# Editing a nanobody against a bacterial nucleotidyl transferase domain protein

The target is a bacterial polymerase nucleotidyl transferase domain-containing protein: MVELKEIESLSKRIVKEFNPERIILFGSYAYGEPGPDSDVDLLVILRFEGRNFWKSLEILNRVNPSFPLELLARRPEDTSRRYSEGDPLIREALDRGKVLYERNG

The starting nanobody, numbered sequentially along its chain: QVQLVESGGGLVQAGGSLRLSCAASGFTSSIIVMNWFRRAPGKEREFVAAIRLDIDDTFYTDSVQGRFTISRDHAKNTVSLQMNSLRPEDTAVYYCAAAVSIRKRWFFYWGQGTRVTVSA

Predicted complex (target, then binder):
């Protein structure tokens, strides 16, 4: 089991290194029953160029998490568009997720 | 057991070219991404290029876009970095790196590095 303080510590590292707009915890650690083998699910909303996969991997490489983690890097405008289009994953994360970080502004 | 072995480094004049190679062996799980990083004297290690091995999708840092090309040899499980129009600021130790995901844990493996020196 991953403790919330470990997830919050990772979130602070992501903020320091990448200056995101938001970090949202979703999935079983946010609104389910996480088991010993559950992965942590993070949506990291930030500005970047290129495809989502590469930014996600860059963040993972930089922070090198010690626990199973699915990290989704997304642009703010793409997130807003997908939400309005009814993307199930984005809707669930934004509607039911726990906001770990949100930039003032 | 797990090994990443770089080769192809050397001394070259500005404007010249070099081709780096990286051979991966001993991996029991599929490698998701092969990367090149570099470390210039007195600086932090920085990302250069990557290739996603399942679909051959590539990604480059801005400073090398259009000059460097990452490619893979499907038969040999090797990755190459063709470096053209080299500049003195490209001088660095170049590292091959592999990203592996095992049961959603990410593991990052590094080679020993190969030195590239670009003289003015």
């Amino acid at each position: 089991m991953v403790e919330l303080k470990e997830i919050e510590s990772l979130s602070k590292r992501i903020v320091k290194e990448f200056n995101p707009e938001r970090i949202i915890l979703f999935g079983s650690y946010a609104y389910g029953e996480p088991g010993p083998d559950s992965d942590v699910d993070l949506l990291v909303i930030l500005r970047f160029e290129g495809r989502n996969f590469w930014k996600s991997l860059e963040i993972l490489n930089r922070v090198n998490p010690s626990f199973p983690l699915e990290l989704l890097a997304r642009r703010p405008e793409d997130t807003s568009r997908r939400y309005s289009e009814g993307d199930p994953l984005i809707r669930e994360a934004l509607d039911r997720g726990k906001v770990l970080y949100e930039r003032n502004g | 057991q797990v090994q990443l072995v770089e080769s192809g480094g050397g001394l070259v004049q500005a404007g010249g070219s070099l081709r780096l190679s990286c051979a991966a062996s001993g991996f029991t799980s599929s490698i998701i991404v092969m990367n090149w990083f570099r470390r210039a004297p007195g600086k932090e290690r920085e990302f250069v290029a990557a290739i996603r091995l399942d679909i051959d999708d590539t990604f480059y840092t801005d400073s090398v876009q259009g000059r460097f090309t990452i490619s893979r040899d499907h038969a040999k499980n090797t990755v190459s970095l063709q470096m053209n129009s080299l500049r003195p600021e490209d001088t660095a130790v170049y590292y091959c790196a592999a990203a592996v995901s095992i049961r959603k844990r990410w593991f990052f493996y590094w080679g020993q590095g190969t030195r590239v020196t670009v003289s003015a």

All structures and binding changes here are computational predictions, not laboratory observations.

## Val33Tyr and Phe108Ser

Do the binder edits Val33Tyr and Phe108Ser bring stronger binding than the starting design, our reference?

Prediction: No, binding weakens sharply. In the reference, CDR1's Val33 sits against target Phe53, Trp54 and Leu57, while CDR3's Phe108 covers target Leu57, Leu60 and Asn61. The mutant cannot be placed reliably. Tyrosine may crowd this helical surface, or serine leave it uncovered.

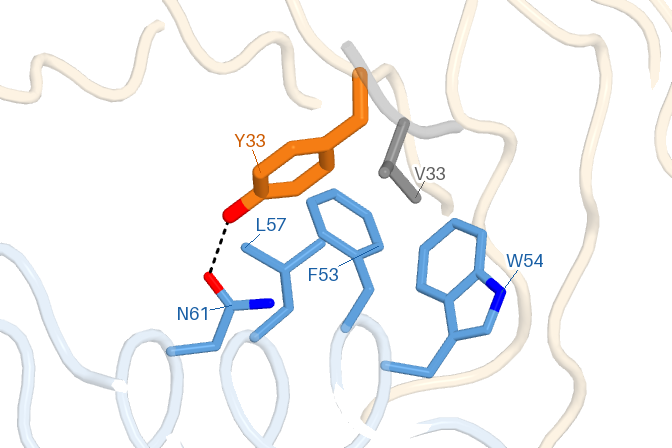
Val33Tyr near target Phe53, Trp54, Leu57 and Asn61, with the old side chain gray, the new orange and target residues blue. Only one of the repeated predictions is pictured each time, with dashes for its possible hydrogen bonds; the text goes by what most predictions agree on, which may be fewer bonds.

## Arg105Tyr

How does Arg105Tyr affect recognition of the target?

Prediction: Recognition improves. In CDR3, arginine lies along the target's Ser66, Phe67 and Pro68 loop, hydrogen bonding to Ser66's backbone. Tyrosine retains only Phe67 and Pro68, but binder Trp106 gains a hydrogen bond to target Leu69's backbone. A ring plausibly suits this nonpolar patch. This mutant becomes the reference.

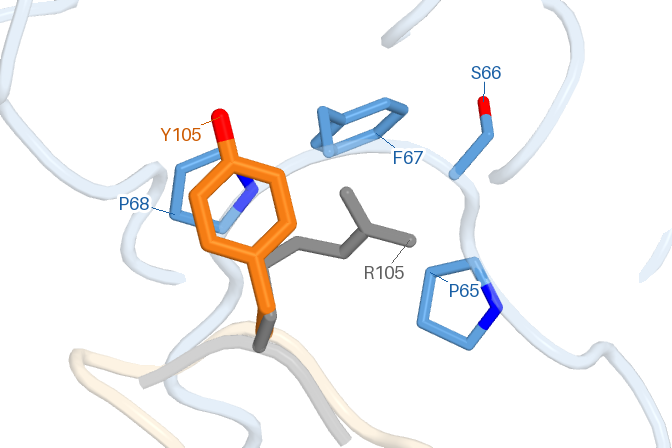
Arg105Tyr beside target Pro65, Ser66, Phe67 and Pro68.

## Arg52Leu

Does the Arg52Leu mutant hold the target more tightly?

Prediction: Seemingly not; its grip loosens. Leucine at this CDR2 position meets target Phe53 and Trp54, as arginine does, but binder Thr58 loses its backbone hydrogen bond to target Arg51. Arginine's long reach and flat, charged tip may suit those aromatic rings better.

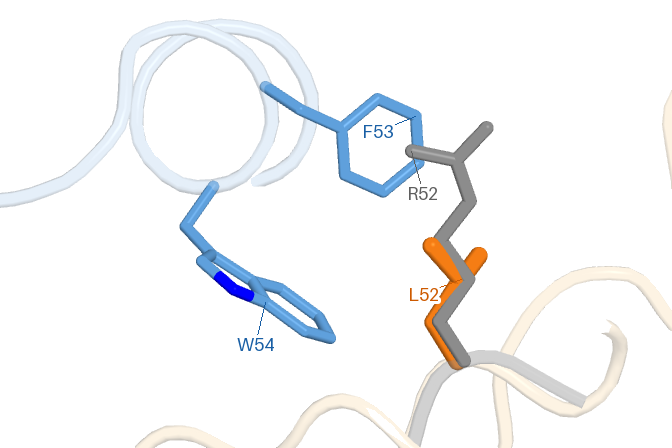
Arg52Leu beside target Phe53 and Trp54.

## Asp57Phe and Tyr105Phe

What is your estimate: does pairing Asp57Phe with Tyr105Phe strengthen, weaken or preserve binding?

Prediction: It weakens binding greatly, by this estimate. No dependable complex emerges. The edits remove both the CDR2 charge that pairs with target Arg51 and the hydroxyl of the ring against target Phe67 and Pro68. The salt bridge seems the likelier cost, though neither edit is tested alone.

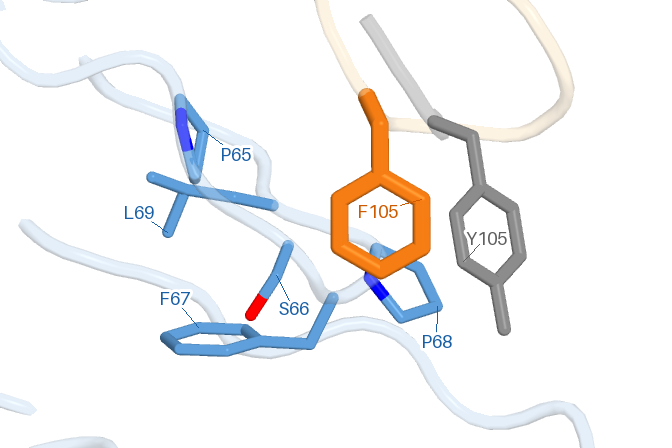
Tyr105Phe overlaid on the reference pose, beside target Pro65 through Leu69.

## Ala50Trp

Would Ala50Trp be a gain or a loss for binding?

Prediction: A large loss. In CDR2, alanine's methyl group already touches target Trp54. With tryptophan, the binder finds no convincing position, probably because so large a ring has no room there.

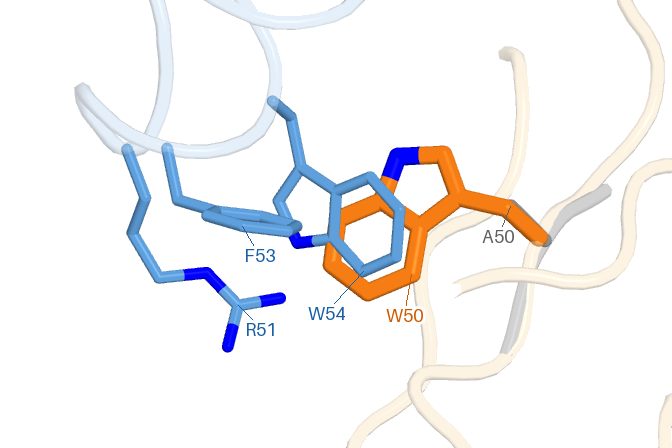
Ala50Trp overlaid on the reference pose, near target Arg51, Phe53 and Trp54.

## Lys104Arg

What affinity change is expected for Lys104Arg?

Prediction: A steep decrease. This CDR3 lysine touches target Asp39 and Pro68, forms a salt bridge with Glu70, and bonds backbone to backbone with Leu69. Arginine keeps the charge, yet the mutant's placement is uncertain. Perhaps its broader tip disturbs that backbone pairing.

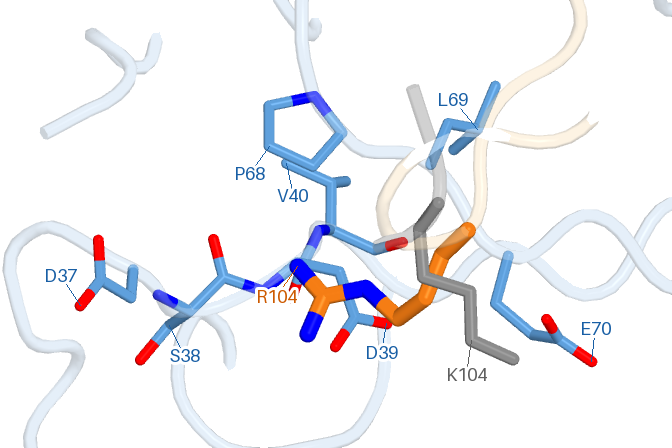
Lys104Arg overlaid on the reference pose, near target Asp39, Pro68, Leu69 and Glu70.

## Ile32Val

Does Ile32Val bring stronger binding than the reference?

Prediction: Yes, stronger binding results. In CDR1, isoleucine only grazes target Phe53, whereas valine rests against it. The shorter side chain may let the loop settle closer. Val32 joins Tyr105 in the reference.

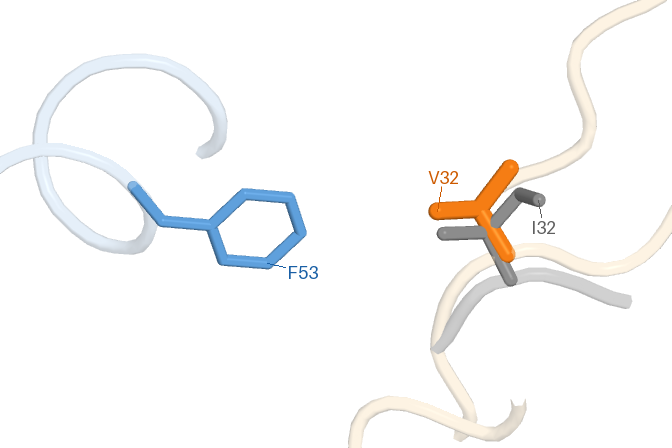
Ile32Val beside target Phe53.

## Arg52Phe

What does Arg52Phe do to recognition of the target?

Prediction: Recognition suffers badly. Arginine's packing against target Phe53 and Trp54 gives way to an unresolved binding arrangement. Taken with the leucine mutant, this suggests that hydrophobicity alone cannot replace arginine here.

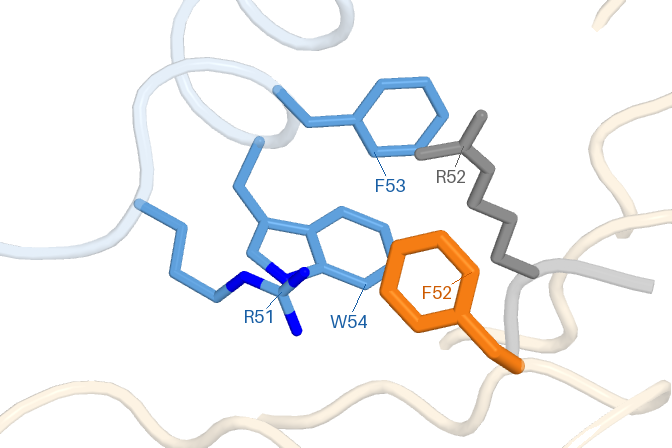
Arg52Phe near target Arg51, Phe53 and Trp54.

## Tyr105Asn

Does the Tyr105Asn mutant hold on more tightly?

Prediction: Seemingly not; its grip loosens drastically. Tyrosine lies against target Phe67 and Pro68, while the mutant yields no trustworthy contacts to compare. Small, polar asparagine probably offers those rings too little surface.

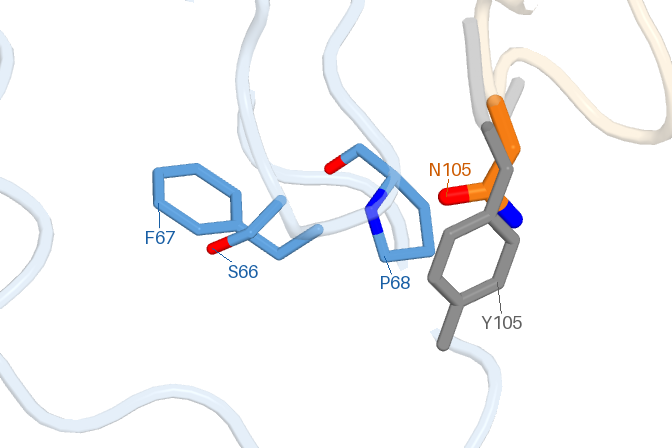
Tyr105Asn beside target Ser66, Phe67 and Pro68.

## Arg52Asn and Tyr105Ile

Would you expect Arg52Asn with Tyr105Ile to strengthen, weaken or preserve binding?

Prediction: The pair weakens it severely. Both positions keep their target partners: Phe53 and Trp54 for asparagine, Phe67 and Pro68 for isoleucine. Binder Phe108 even gains contact with target Leu57. However, binder Val32 leaves target Phe53, binder Thr58 loses its hydrogen bond to target Arg51, and binder Arg103 loses its salt bridge to target Asp37. The cost appears spread across the interface and cannot be assigned to either edit.

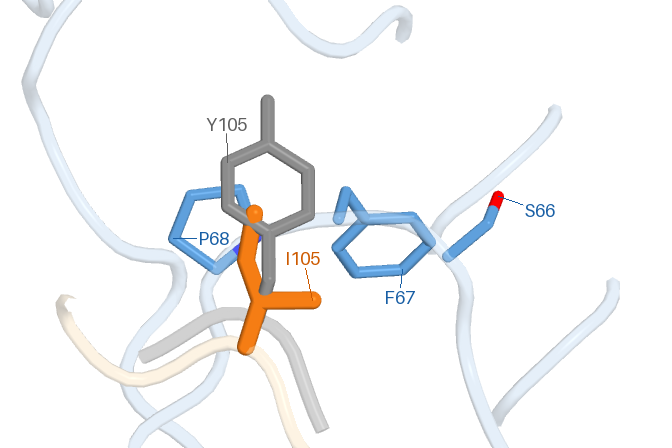
Tyr105Ile beside target Ser66, Phe67 and Pro68.

## Tyr105Leu and Phe108Met

Would Tyr105Leu with Phe108Met be a gain or a loss?

Prediction: A heavy loss. Leucine keeps tyrosine's contacts and adds target Ser66. But where phenylalanine spans target Leu60, Asn61 and Asn64, methionine merely brushes Asn61. The bonds from binder Thr58 and Arg103 disappear again. Poorer coverage of the helix may contribute, though the edits' effects are not separated.

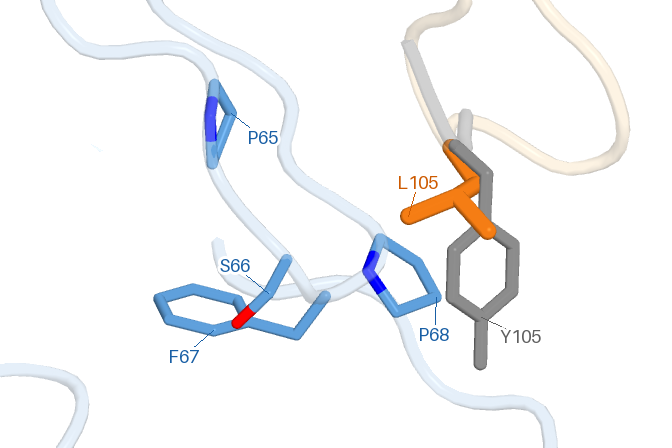
Tyr105Leu beside target Pro65 through Pro68.

## Phe108Thr

What affinity change should we expect from Phe108Thr?

Prediction: A large decrease. Without the ring that covers target Leu60, Asn61 and Asn64, no reliable bound arrangement appears. This single edit shows that position 108 matters in itself; threonine is presumably too short to span the patch.

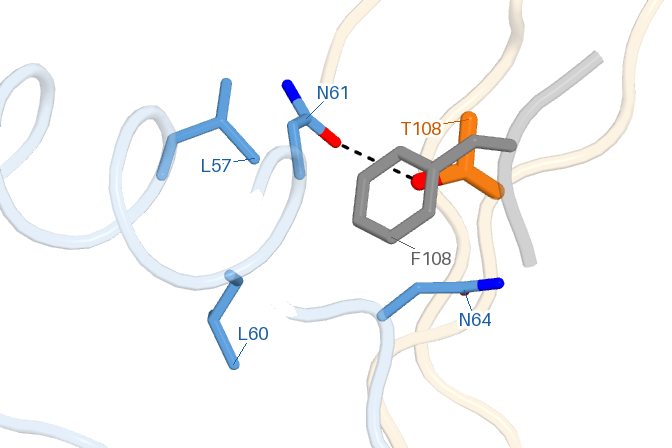
Phe108Thr near target Leu57, Leu60, Asn61 and Asn64.

## Trp106Ile and Phe108Tyr

Do Trp106Ile and Phe108Tyr bring about stronger binding?

Prediction: No, binding weakens greatly. CDR3's tryptophan both covers target Leu57 and Leu60 and hydrogen bonds to Leu69's backbone. Isoleucine is smaller and has no side-chain donor, while tyrosine adds a hydroxyl to the ring facing target Leu60, Asn61 and Asn64. Either change could explain why the mutant cannot be confidently positioned.

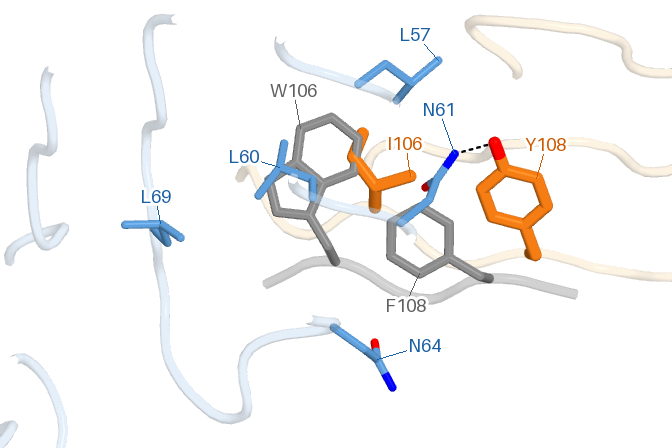
Trp106Ile and Phe108Tyr near target Leu57, Leu60, Asn61, Asn64 and Leu69.

## Asp56Gly and Ser101Arg

How do Asp56Gly and Ser101Arg together affect recognition?

Prediction: Recognition improves. CDR3's Ser101 has no lasting target contact, but arginine forms salt bridges with target Asp39 and Glu70 and a hydrogen bond to Leu69's backbone. CDR2's position 56 has no steady partner before or after. Binder Tyr105 gains contact with target Ser66, while binder Val32 leaves target Phe53 and binder Lys104 gives up its bridge to target Glu70. Arginine's match to the acidic patch is the likely benefit, though glycine may contribute. Both edits enter the reference.

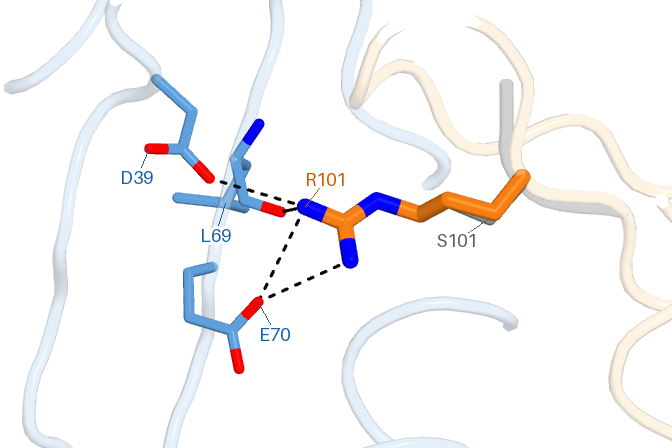
Ser101Arg near target Asp39, Leu69 and Glu70.

## Thr28Ile

Does the Thr28Ile mutant grip the target more tightly?

Prediction: Seemingly not; its grip stays similar. Neither residue at this CDR1 position touches the target consistently, so the added hydrophobic surface probably goes unused. The reference keeps Thr28.

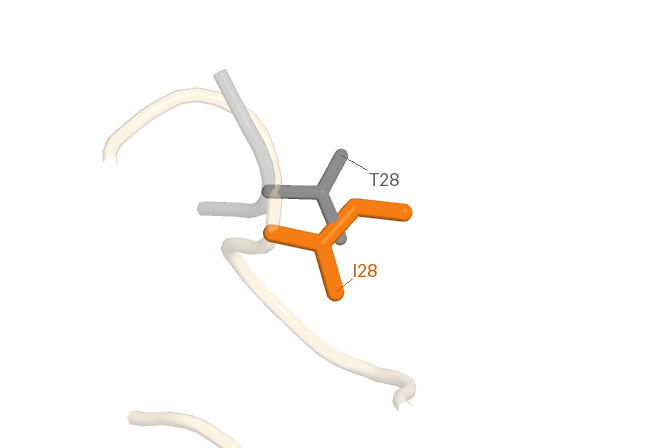
Thr28Ile, with no target residue close enough to draw.

## Phe59Ile and Arg103Thr

By your estimate, does Phe59Ile with Arg103Thr strengthen, weaken or preserve binding?

Prediction: It roughly preserves it. In CDR2, isoleucine maintains phenylalanine's contact with target Trp54, to which binder Asp57 gains a hydrogen bond. In CDR3, Arg103 now only skims target Pro68, so threonine's lack of steady contact may cost little. Neither edit is kept.

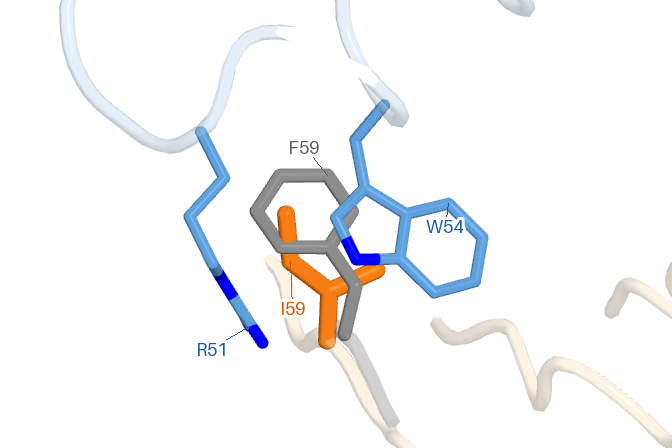
Phe59Ile near target Arg51 and Trp54.

## What does this target want from a binder?

The best design carries Ile32Val, Asp56Gly, Ser101Arg and Arg105Tyr. Its interface is confidently modelled, and it is predicted to bind far better than the start.

Its sequence: QVQLVESGGGLVQAGGSLRLSCAASGFTSSIVVMNWFRRAPGKEREFVAAIRLDIGDTFYTDSVQGRFTISRDHAKNTVSLQMNSLRPEDTAVYYCAAAVRIRKYWFFYWGQGTRVTVSA

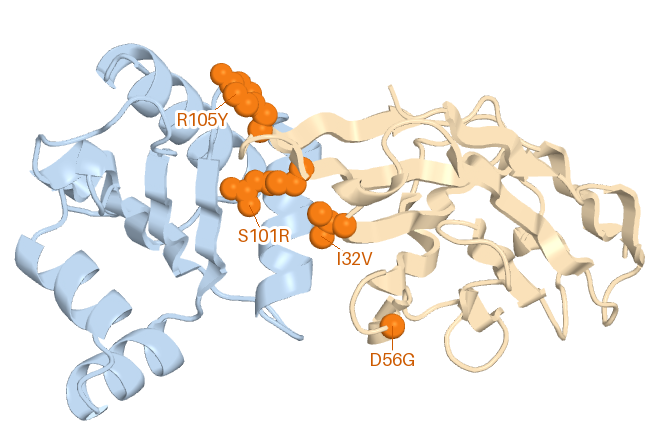
The final complex, with the target pale blue, the binder pale orange and side chains that differ from the start as orange spheres.

Around the target's helical Phe53, Trp54 and Leu57, the predictions favor compact binder residues at Val33 and Ala50, supported by Ala99, Arg52 and a hydrophobic residue at 59. Binder Asp57 and the Thr58 backbone engage target Arg51. Near target Leu60, they favor the binder's large aromatics, Trp106 and Phe108.

Along the target's loops, they favor binder Tyr105 against Phe67 and Pro68, with binder Arg101 bridging target Asp39 and Glu70. Binder Arg101, Lys104 and Trp106 all hydrogen bond to target Leu69's backbone.

The predictions argue against bulk at binder position 50, hydrophobic replacements for Arg52, small polar residues at 105 or 108, and even the seemingly conservative exchange of Lys104 for arginine.